Designing a Nanobody Against a DUF3859 Protein

How can a binder grip a surface made largely of small side chains and exposed backbone? That is the problem at this site on a DUF3859 domain-containing protein from Paracoccaceae, where strands and loops offer hydrogen-bonding groups among a few larger nonpolar residues.

Target sequence: MIDPSVAALQLGVFCALQEMNQRPAPGTLSGWIHVPEGEIDFHWPDRQIVPAQIGLAFGVKSRMTPGVFASGEMRVYRPGRTTPETWDSTFTDLSDQFGFFRFDREDELIPGTWRFEAWAGETRLYAVEFEVAPTAALPRIAQACGAIS

Starting nanobody: EVQLVESGGGLVQAGDSLRLSCTASGRISSNFVMAWFRQAPGKEREFVSVIAWSDGIADYADSVRGRFSISADSAKNTVYLQMNSLKPEDTAVYYCAVPDFKNRVVRITSKANFHWGQGTQVTVSS

Modelled complex:
């Protein structure tokens, strides 16, 4: 379900090979989130099946309809959890908002359904699901991004 | 409930700079949004700029883009509008505004969903 204030939504998978800044995000398990220094394009656009591999990232870009500016939060539900990780995010018609998760640790490599939700107050802007699978199921992606670890 | 107090208006010459301040008190959250609007005599109130506290992301009306800059100081609960290269057509009462606390989606053309400050006059002479 996508709220009418969302004009465009892109999703996919990318190799998170570049350095990123970090911002405190107390609502996440790590306590911080990655902030890209520049634009990042999906290496595999439209892909919602994700290898469970360190250095790989996946998520959603959104653009608001003209004249819409929203201050809200991302909510990411790991498989089997009812309490999401959350962080503040801003949604504009000027640029893409990018909500993504990067696998940094072995204990984050949890196969199953990962759900990304974007919220502004009581309005859910979008909800998208990804399936995380063992790397053996997706060897070409795993080979392309394995240089980071 | 939030209260908004603007300051920093005045009379300046074309080409000058001026900095407006808006201090918020009351209920404030990490995804707080603050906007500036302006109203020239005989005209409707128009959007100028908006900023989100959480990440400092901002937007501007086309008429002020590149000349005005909005910023936030979360320690002081204050938002600033730095206005450079002022023109006589920038003459207006400038209002700071926050959206209704329940709905954090700001539709720039919708005025009904804002709480407003009292305004500060900016006059730019030629």
């Amino acid at each position: 379900m996508i709220d009418p204030s969302v004009a465009a939504l892109q999703l996919g998978v990318f190799c998170a090979l570049q350095e990123m800044n970090q911002r405190p995000a107390p609502g996440t398990l790590s306590g911080w989130i990655h902030v890209p220094e520049g634009e990042i394009d999906f290496h595999w656009p439209d892909r919602q099946i994700v290898p469970a591999q360190i250095g790989l990232a996946f998520g959603v870009k959104s653009r608001m309809t003209p004249g819409v500016f929203a201050s809200g939060e991302m909510r990411v539900y790991r498989p089997g959890r009812t309490t999401p990780e959350t962080w503040d995010s801003t949604f504009t018609d000027l640029s893409d908002q990018f909500g993504f998760f990067r696998f940094d640790r072995e204990d984050e490599l949890i196969p199953g359904t990962w759900r990304f939700e974007a919220w502004a107050g009581e309005t859910r802007l979008y909800a998208v699901e990804f399936e995380v699978a063992p790397t053996a199921a997706l060897p070409r992606i795993a080979q392309a991004c394995g240089a980071i670890s | 409930e939030v209260q908004l107090v603007e300051s920093g208006g005045g009379l300046v010459q074309a080409g000058d700079s001026l900095r407006l301040s808006c201090t918020a008190s009351g209920r404030i959250s990490s995804n707080f949004v603050m906007a500036w609007f302006r109203q020239a005599p005989g005209k409707e109130r128009e959007f100028v700029s908006v900023i989100a506290w959480s990440d400092g992301i901002a937007d501007y009306a086309d008429s002020v883009r590149g000349r005005f800059s909005i910023s936030a100081d979360s320690a002081k609960n204050t938002v600033y509008l730095q206005m450079n290269s002022l023109k006589p057509e920038d003459t207006a009462v400038y209002y700071c505004a926050v959206p209704d606390f329940k709905n954090r989606v700001v539709r720039i053309t919708s005025k009904a969903n804002f709480h407003w400050g009292q305004g500060t006059q900016v006059t730019v002479s030629s």

Every structure and binding outcome here is predicted by computation, and none is measured. Residues are numbered sequentially along each chain, without an antibody numbering scheme.

In the starting model, the binder's third binding loop, CDR3, pairs with the target backbone to backbone: Arg104, Val106 and Ile108 hydrogen-bond to target Ser71, Phe69 and Gly67, respectively. Binder Val33 in CDR1, along with Val50 and Ala52 in CDR2, rests against target Phe69. Each mutant is made from the running best, initially this design, and compared with it. All substitutions are in the binder.

1. What happens on changing asparagine 31 to phenylalanine? Predicted affinity falls. In CDR1, Asn31 hydrogen-bonds through its backbone to target Ser71, while the mutant has no reliable bound structure. Phenylalanine keeps the same backbone groups, so the cause may be the ring's bulk or the loss of the polar amide.

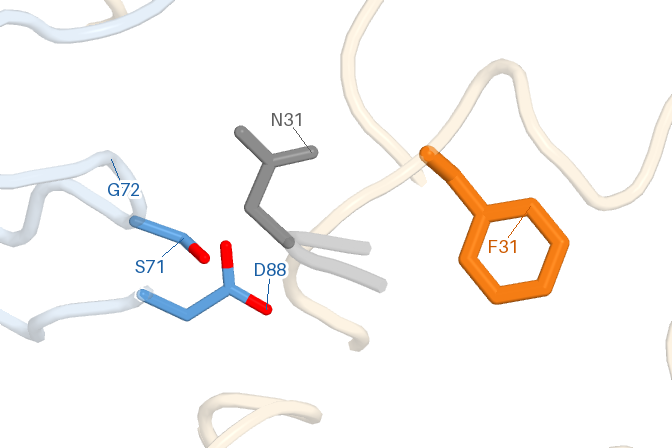
Asparagine 31 (gray) to phenylalanine (orange), overlaid on the earlier pose, with target Ser71, Gly72 and Asp88 in blue. In every panel, a dashed line is a polar contact in that particular model; the text counts only contacts that most of the models share.

2. How does the binder respond to serine 30 to lysine, valine 50 to phenylalanine and arginine 104 to tyrosine? Its predicted affinity falls. Ser30 has no steady contact, Val50 meets target Phe69, and Arg104 bonds to target Ser71 and touches Gly121. The mutant cannot be placed with confidence. A ring at 50 could crowd target Phe69, but that substitution is not tested alone.

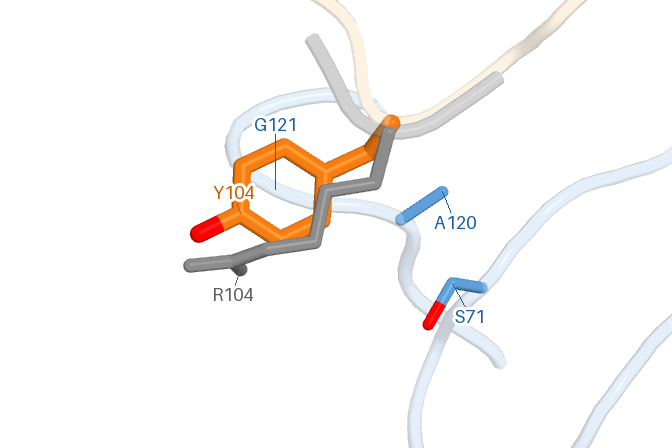
Arginine 104 to tyrosine, beside target Ser71, Ala120 and Gly121.

3. What about serine 54 to asparagine with isoleucine 108 to phenylalanine? The pair lowers predicted affinity. Ser54 in CDR2 lies against target Asp88, and Ile108 both touches and bonds to target Gly67. Both replacements are larger and may fit poorly, though the new contacts are too uncertain to tell.

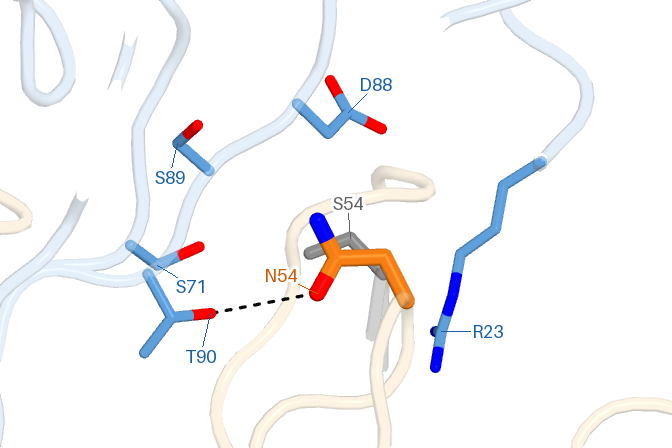
Serine 54 to asparagine, near target Asp88, Ser89 and Thr90.

4. What follows from valine 50 to leucine, serine 54 to glycine and valine 105 to leucine? Predicted affinity drops. The original residues touch target Phe69, Asp88 and Ala70, respectively. The mutant lengthens two nonpolar side chains and removes a polar one, and without a dependable pose their effects cannot be traced.

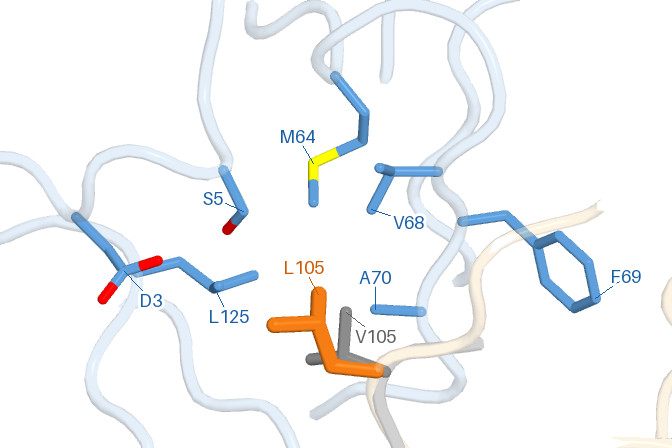
Valine 105 to leucine, with target Val68, Phe69, Ala70 and Leu125.

5. How does serine 54 to glycine fare alongside arginine 104 to glutamine? There is a fall in predicted affinity. Glycine removes the side chain beside target Asp88, while glutamine shortens and neutralizes the one beside target Gly121. No convincing complex emerges, and either substitution could be responsible.

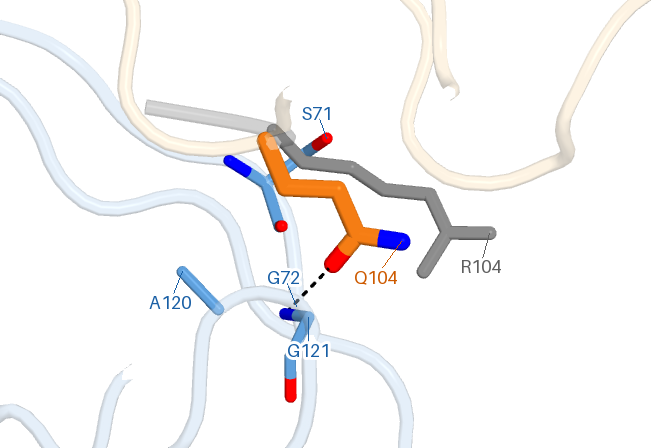
Arginine 104 to glutamine, with target Ser71, Gly72, Ala120 and Gly121.

6. What comes of phenylalanine 32 to glutamate, alanine 58 to leucine and valine 106 to isoleucine? Affinity is predicted to fall. Phe32 and Ala58 only graze target Ser71 and Leu94, respectively, whereas Val106 pairs with the backbone of target Phe69. The mutant's position is unresolved, leaving both added charge and added bulk as possible causes.

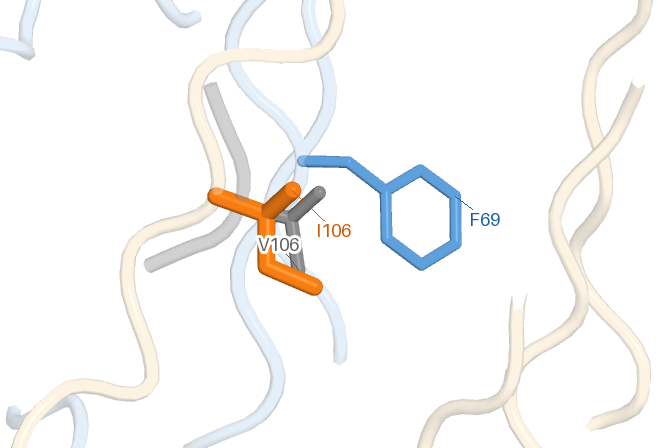
Valine 106 to isoleucine, next to target Phe69.

7. What is the effect of valine 50 to phenylalanine, alanine 52 to leucine and valine 106 to threonine? Together they lower predicted affinity. All three original residues contact target Phe69, and Ala52 also reaches target Thr90. Two larger CDR2 side chains might overfill this region, but there is no trustworthy pose to confirm it.

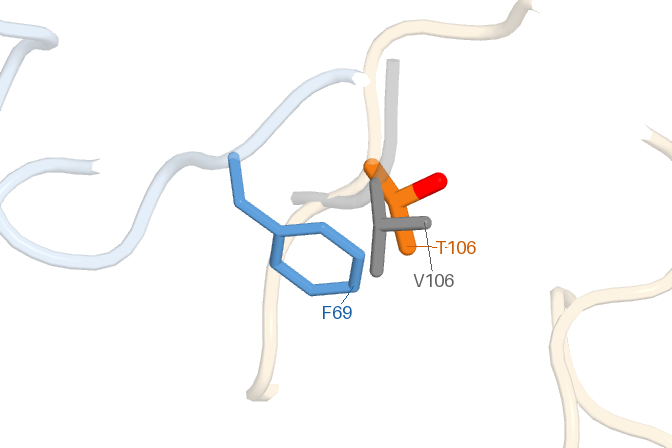
Valine 106 to threonine, next to target Phe69.

8. What about valine 33 to leucine, aspartate 55 to glycine and lysine 102 to threonine? Predicted affinity falls, and the starting design remains the running best. Val33 touches target Phe69 and Ser71, Asp55 hydrogen-bonds to target Thr90, and Lys102 in CDR3 has no steady partner. Losing the aspartate's bonds is one plausible cost, though the mutant's binding mode is unclear.

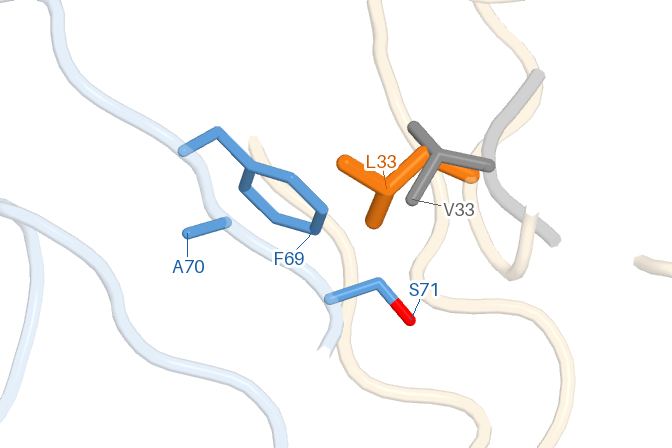
Valine 33 to leucine, overlaid on the earlier pose, with target Phe69, Ala70 and Ser71.

9. How does the binder respond to alanine 52 to valine, valine 106 to leucine and isoleucine 108 to threonine? Predicted affinity rises, and all three are carried forward. Leu106 and Thr108 preserve the backbone bonds to target Phe69 and Gly67. Thr108 now also touches Phe69, while Val52 gives up that contact and stays against target Thr90. Elsewhere, binder Lys102 gains packing and a backbone bond with target Glu122, and binder Arg107 bonds to target Ser5. CDR3 appears better seated, although no single substitution can take the credit.

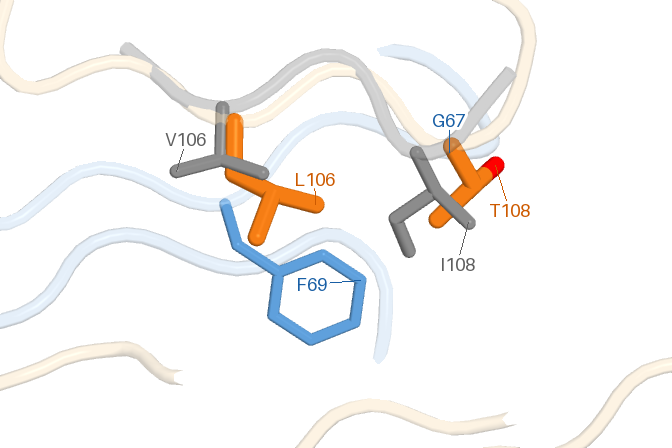
Isoleucine 108 to threonine and valine 106 to leucine, with target Gly67 and Phe69.

10. What follows from isoleucine 57 to leucine with leucine 106 to isoleucine? Predicted affinity falls sharply. In the running best, Ile57 of CDR2 just brushes target Leu94, and Leu106 pairs with target Phe69. The mutant has no reliable pose. Both substitutions only move a branch point, which suggests that shape matters at one or both positions.

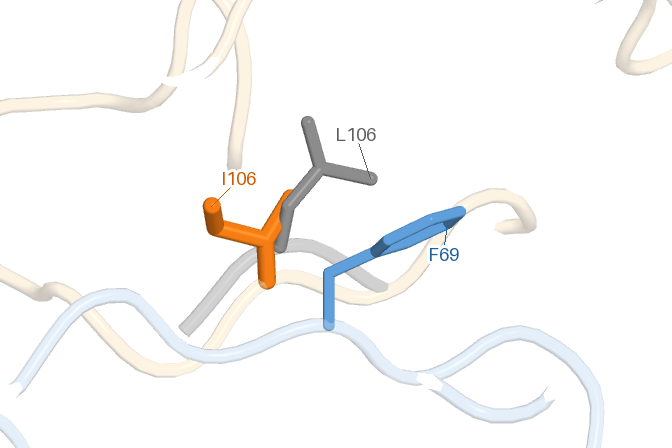
Leucine 106 to isoleucine, beside target Phe69.

11. What does leucine 106 to serine do alone? It causes a large fall in predicted affinity. Serine could in principle keep the backbone bond to target Phe69, yet the complex can no longer be modelled confidently. The leucine side chain probably helps by sheltering that bond or steadying the loop.

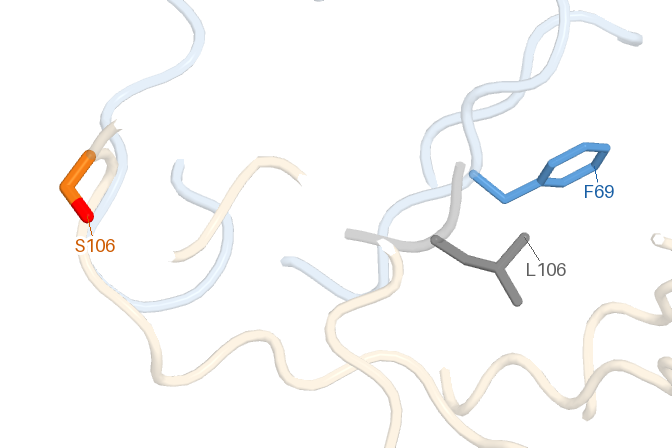
Leucine 106 to serine, overlaid on the earlier pose, beside target Phe69.

12. What comes of phenylalanine 32 to arginine, valine 52 to proline and arginine 104 to serine? Predicted affinity drops steeply. Phe32 hardly meets target Ser71, Val52 rests on target Thr90, and Arg104 bonds to the Ser71 backbone while lying against target Ala120 and Gly121. New contacts are uncertain. Proline might distort CDR2, serine might cover too little surface, or the new charge might unsettle CDR1.

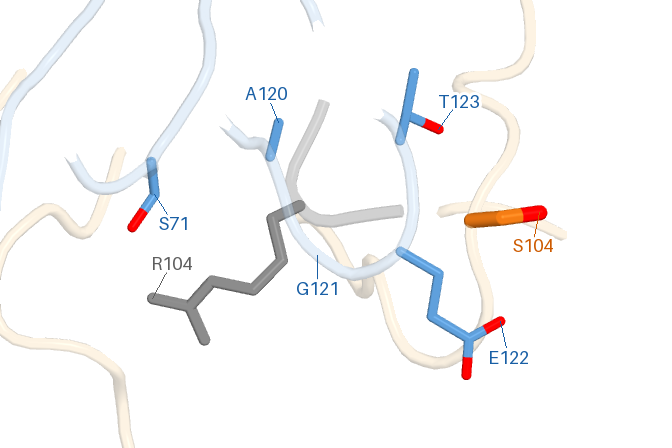
Arginine 104 to serine, overlaid on the earlier pose, with target Ser71, Ala120 and Gly121.

13. How do phenylalanine 32 to leucine, valine 52 to aspartate and lysine 102 to glycine fare? Predicted affinity is far lower. Phe32 has only its faint contact with target Ser71, but aspartate puts a charge where valine meets target Thr90, and glycine may loosen the backbone paired with target Glu122. With no credible pose, these remain possibilities.

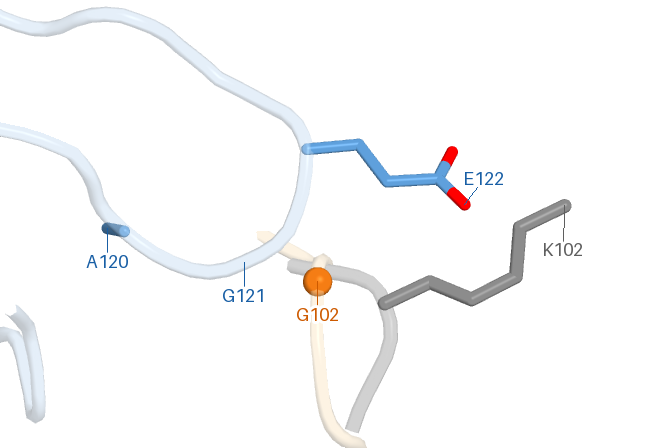
Lysine 102 to glycine, overlaid on the earlier pose, with target Ala120, Gly121 and Glu122.

14. What happens on changing valine 33 to histidine? Affinity is predicted to fall markedly. Val33 sits against target Phe69, Ala70 and Ser71, and the mutant finds no well-defined placement. A larger, more polar ring probably fits badly where a compact hydrocarbon meets this strand.

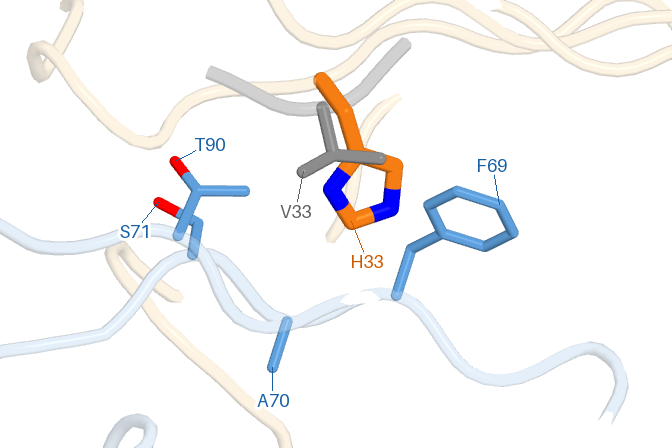
Valine 33 to histidine, overlaid on the earlier pose, with target Phe69, Ala70, Ser71 and Thr90.

15. What about isoleucine 57 to leucine with valine 105 to isoleucine? Predicted affinity rises, making this the running best. Leu57 turns a glancing contact with target Leu94 into packing. Where Val105 only skims target Val68, Phe69, Ala70 and Ala120, Ile105 settles against Ala120 and Thr123. Either closer fit may help. Because Leu57 is accommodated here, Ile106 becomes the likelier cause of the fall in mutant 10.

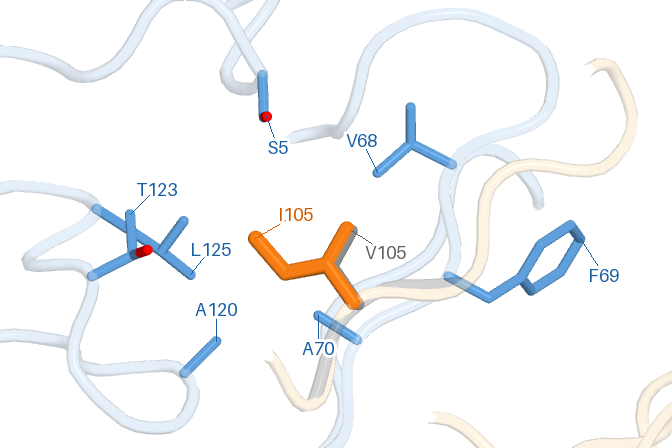
Valine 105 to isoleucine, among target Val68, Phe69, Ala70, Ala120 and Thr123.

16. What does arginine 104 to proline do? Predicted affinity falls a long way. Proline retains the backbone pairing with target Ser71 and the packing against Ser71, Ala120 and Gly121, but loses the arginine's additional hydrogen bond to Ser71. That modest difference hardly explains so large a fall; lost charge or a constrained backbone may contribute.

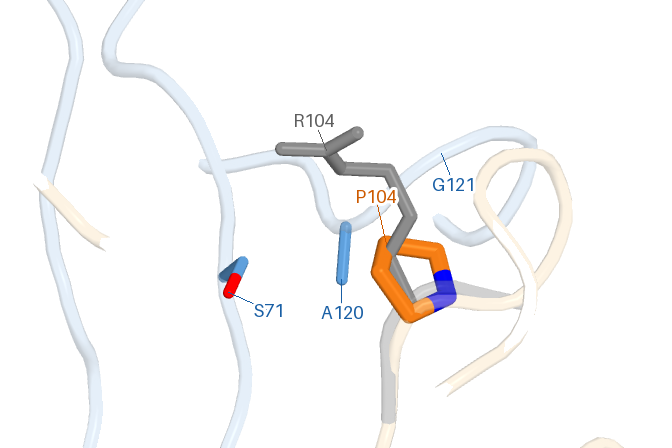
Arginine 104 to proline, with target Ser71, Ala120 and Gly121.

17. And what does serine 29 to proline do? It raises predicted affinity and joins the running best. This CDR1 position merely trades a faint contact with target Asp88 for one with target Ser71, so its contacts do not explain the gain. Proline may hold the loop in a shape suited to binding.

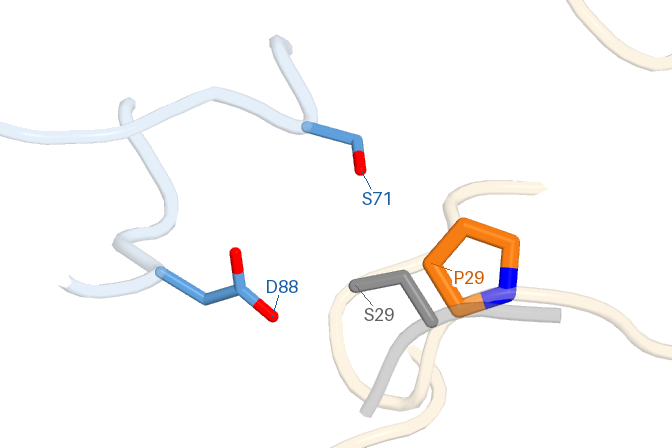
Serine 29 to proline, near target Ser71 and Asp88.

18. How does arginine 104 to glutamine fare alone? Predicted affinity falls, so arginine stays. Glutamine keeps the backbone bond to target Ser71 and the contacts with target Ala120 and Gly121, but no longer lies against Ser71. Binder Asn31 also loses a hydrogen bond to that serine, suggesting that arginine helps organize both loops around it.

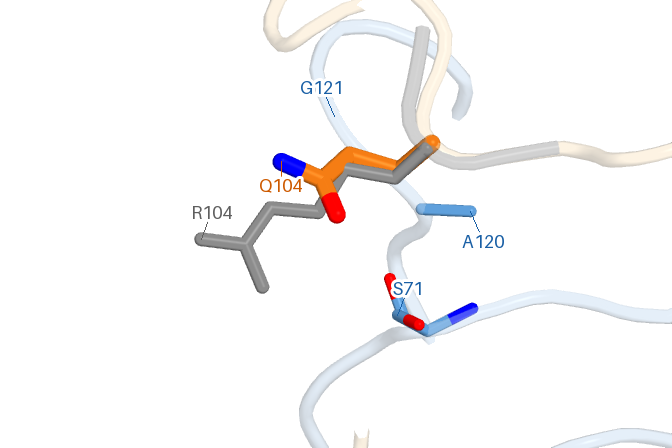
Arginine 104 to glutamine, beside target Ser71, Ala120 and Gly121.

The best design overall is mutant 17, with a confidently modelled interface and predicted affinity far above that of the start. It carries serine 29 to proline, alanine 52 to valine, isoleucine 57 to leucine, valine 105 to isoleucine, valine 106 to leucine and isoleucine 108 to threonine.

Final nanobody: EVQLVESGGGLVQAGDSLRLSCTASGRIPSNFVMAWFRQAPGKEREFVSVIVWSDGLADYADSVRGRFSISADSAKNTVYLQMNSLKPEDTAVYYCAVPDFKNRILRTTSKANFHWGQGTQVTVSS

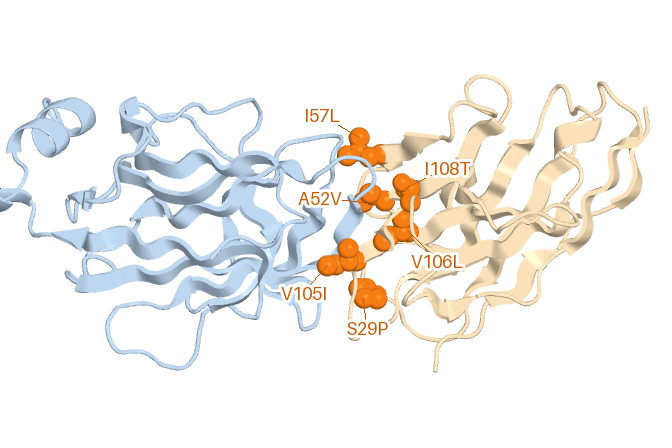
The final complex, with the target pale blue, the binder pale orange and side chains that differ from the start as orange spheres.

What does this target want from a binder? The predictions favor a CDR3 whose backbone at 102, 104, 106 and 108 pairs with target Glu122, Ser71, Phe69 and Gly67. Side chains still matter along this stretch: single substitutions support arginine over proline or glutamine at 104, and nonpolar leucine over serine at 106. Binder Ile105 and Thr108 add packing, though their support comes from combined substitutions, and Arg107 supplies a hydrogen bond to target Ser5.

Around that loop, the predictions favor compact valines at 33 and 50 against target Phe69, valine at 52 against target Thr90, and leucine at 57 against target Leu94. In CDR1 they favor proline at 29 and polar Asn31, which bonds to target Ser71, Gly72 and Ser89. They disfavor phenylalanine at 31 and histidine at 33 and, less certainly, larger residues at 50, aspartate or proline at 52, and isoleucine at 106.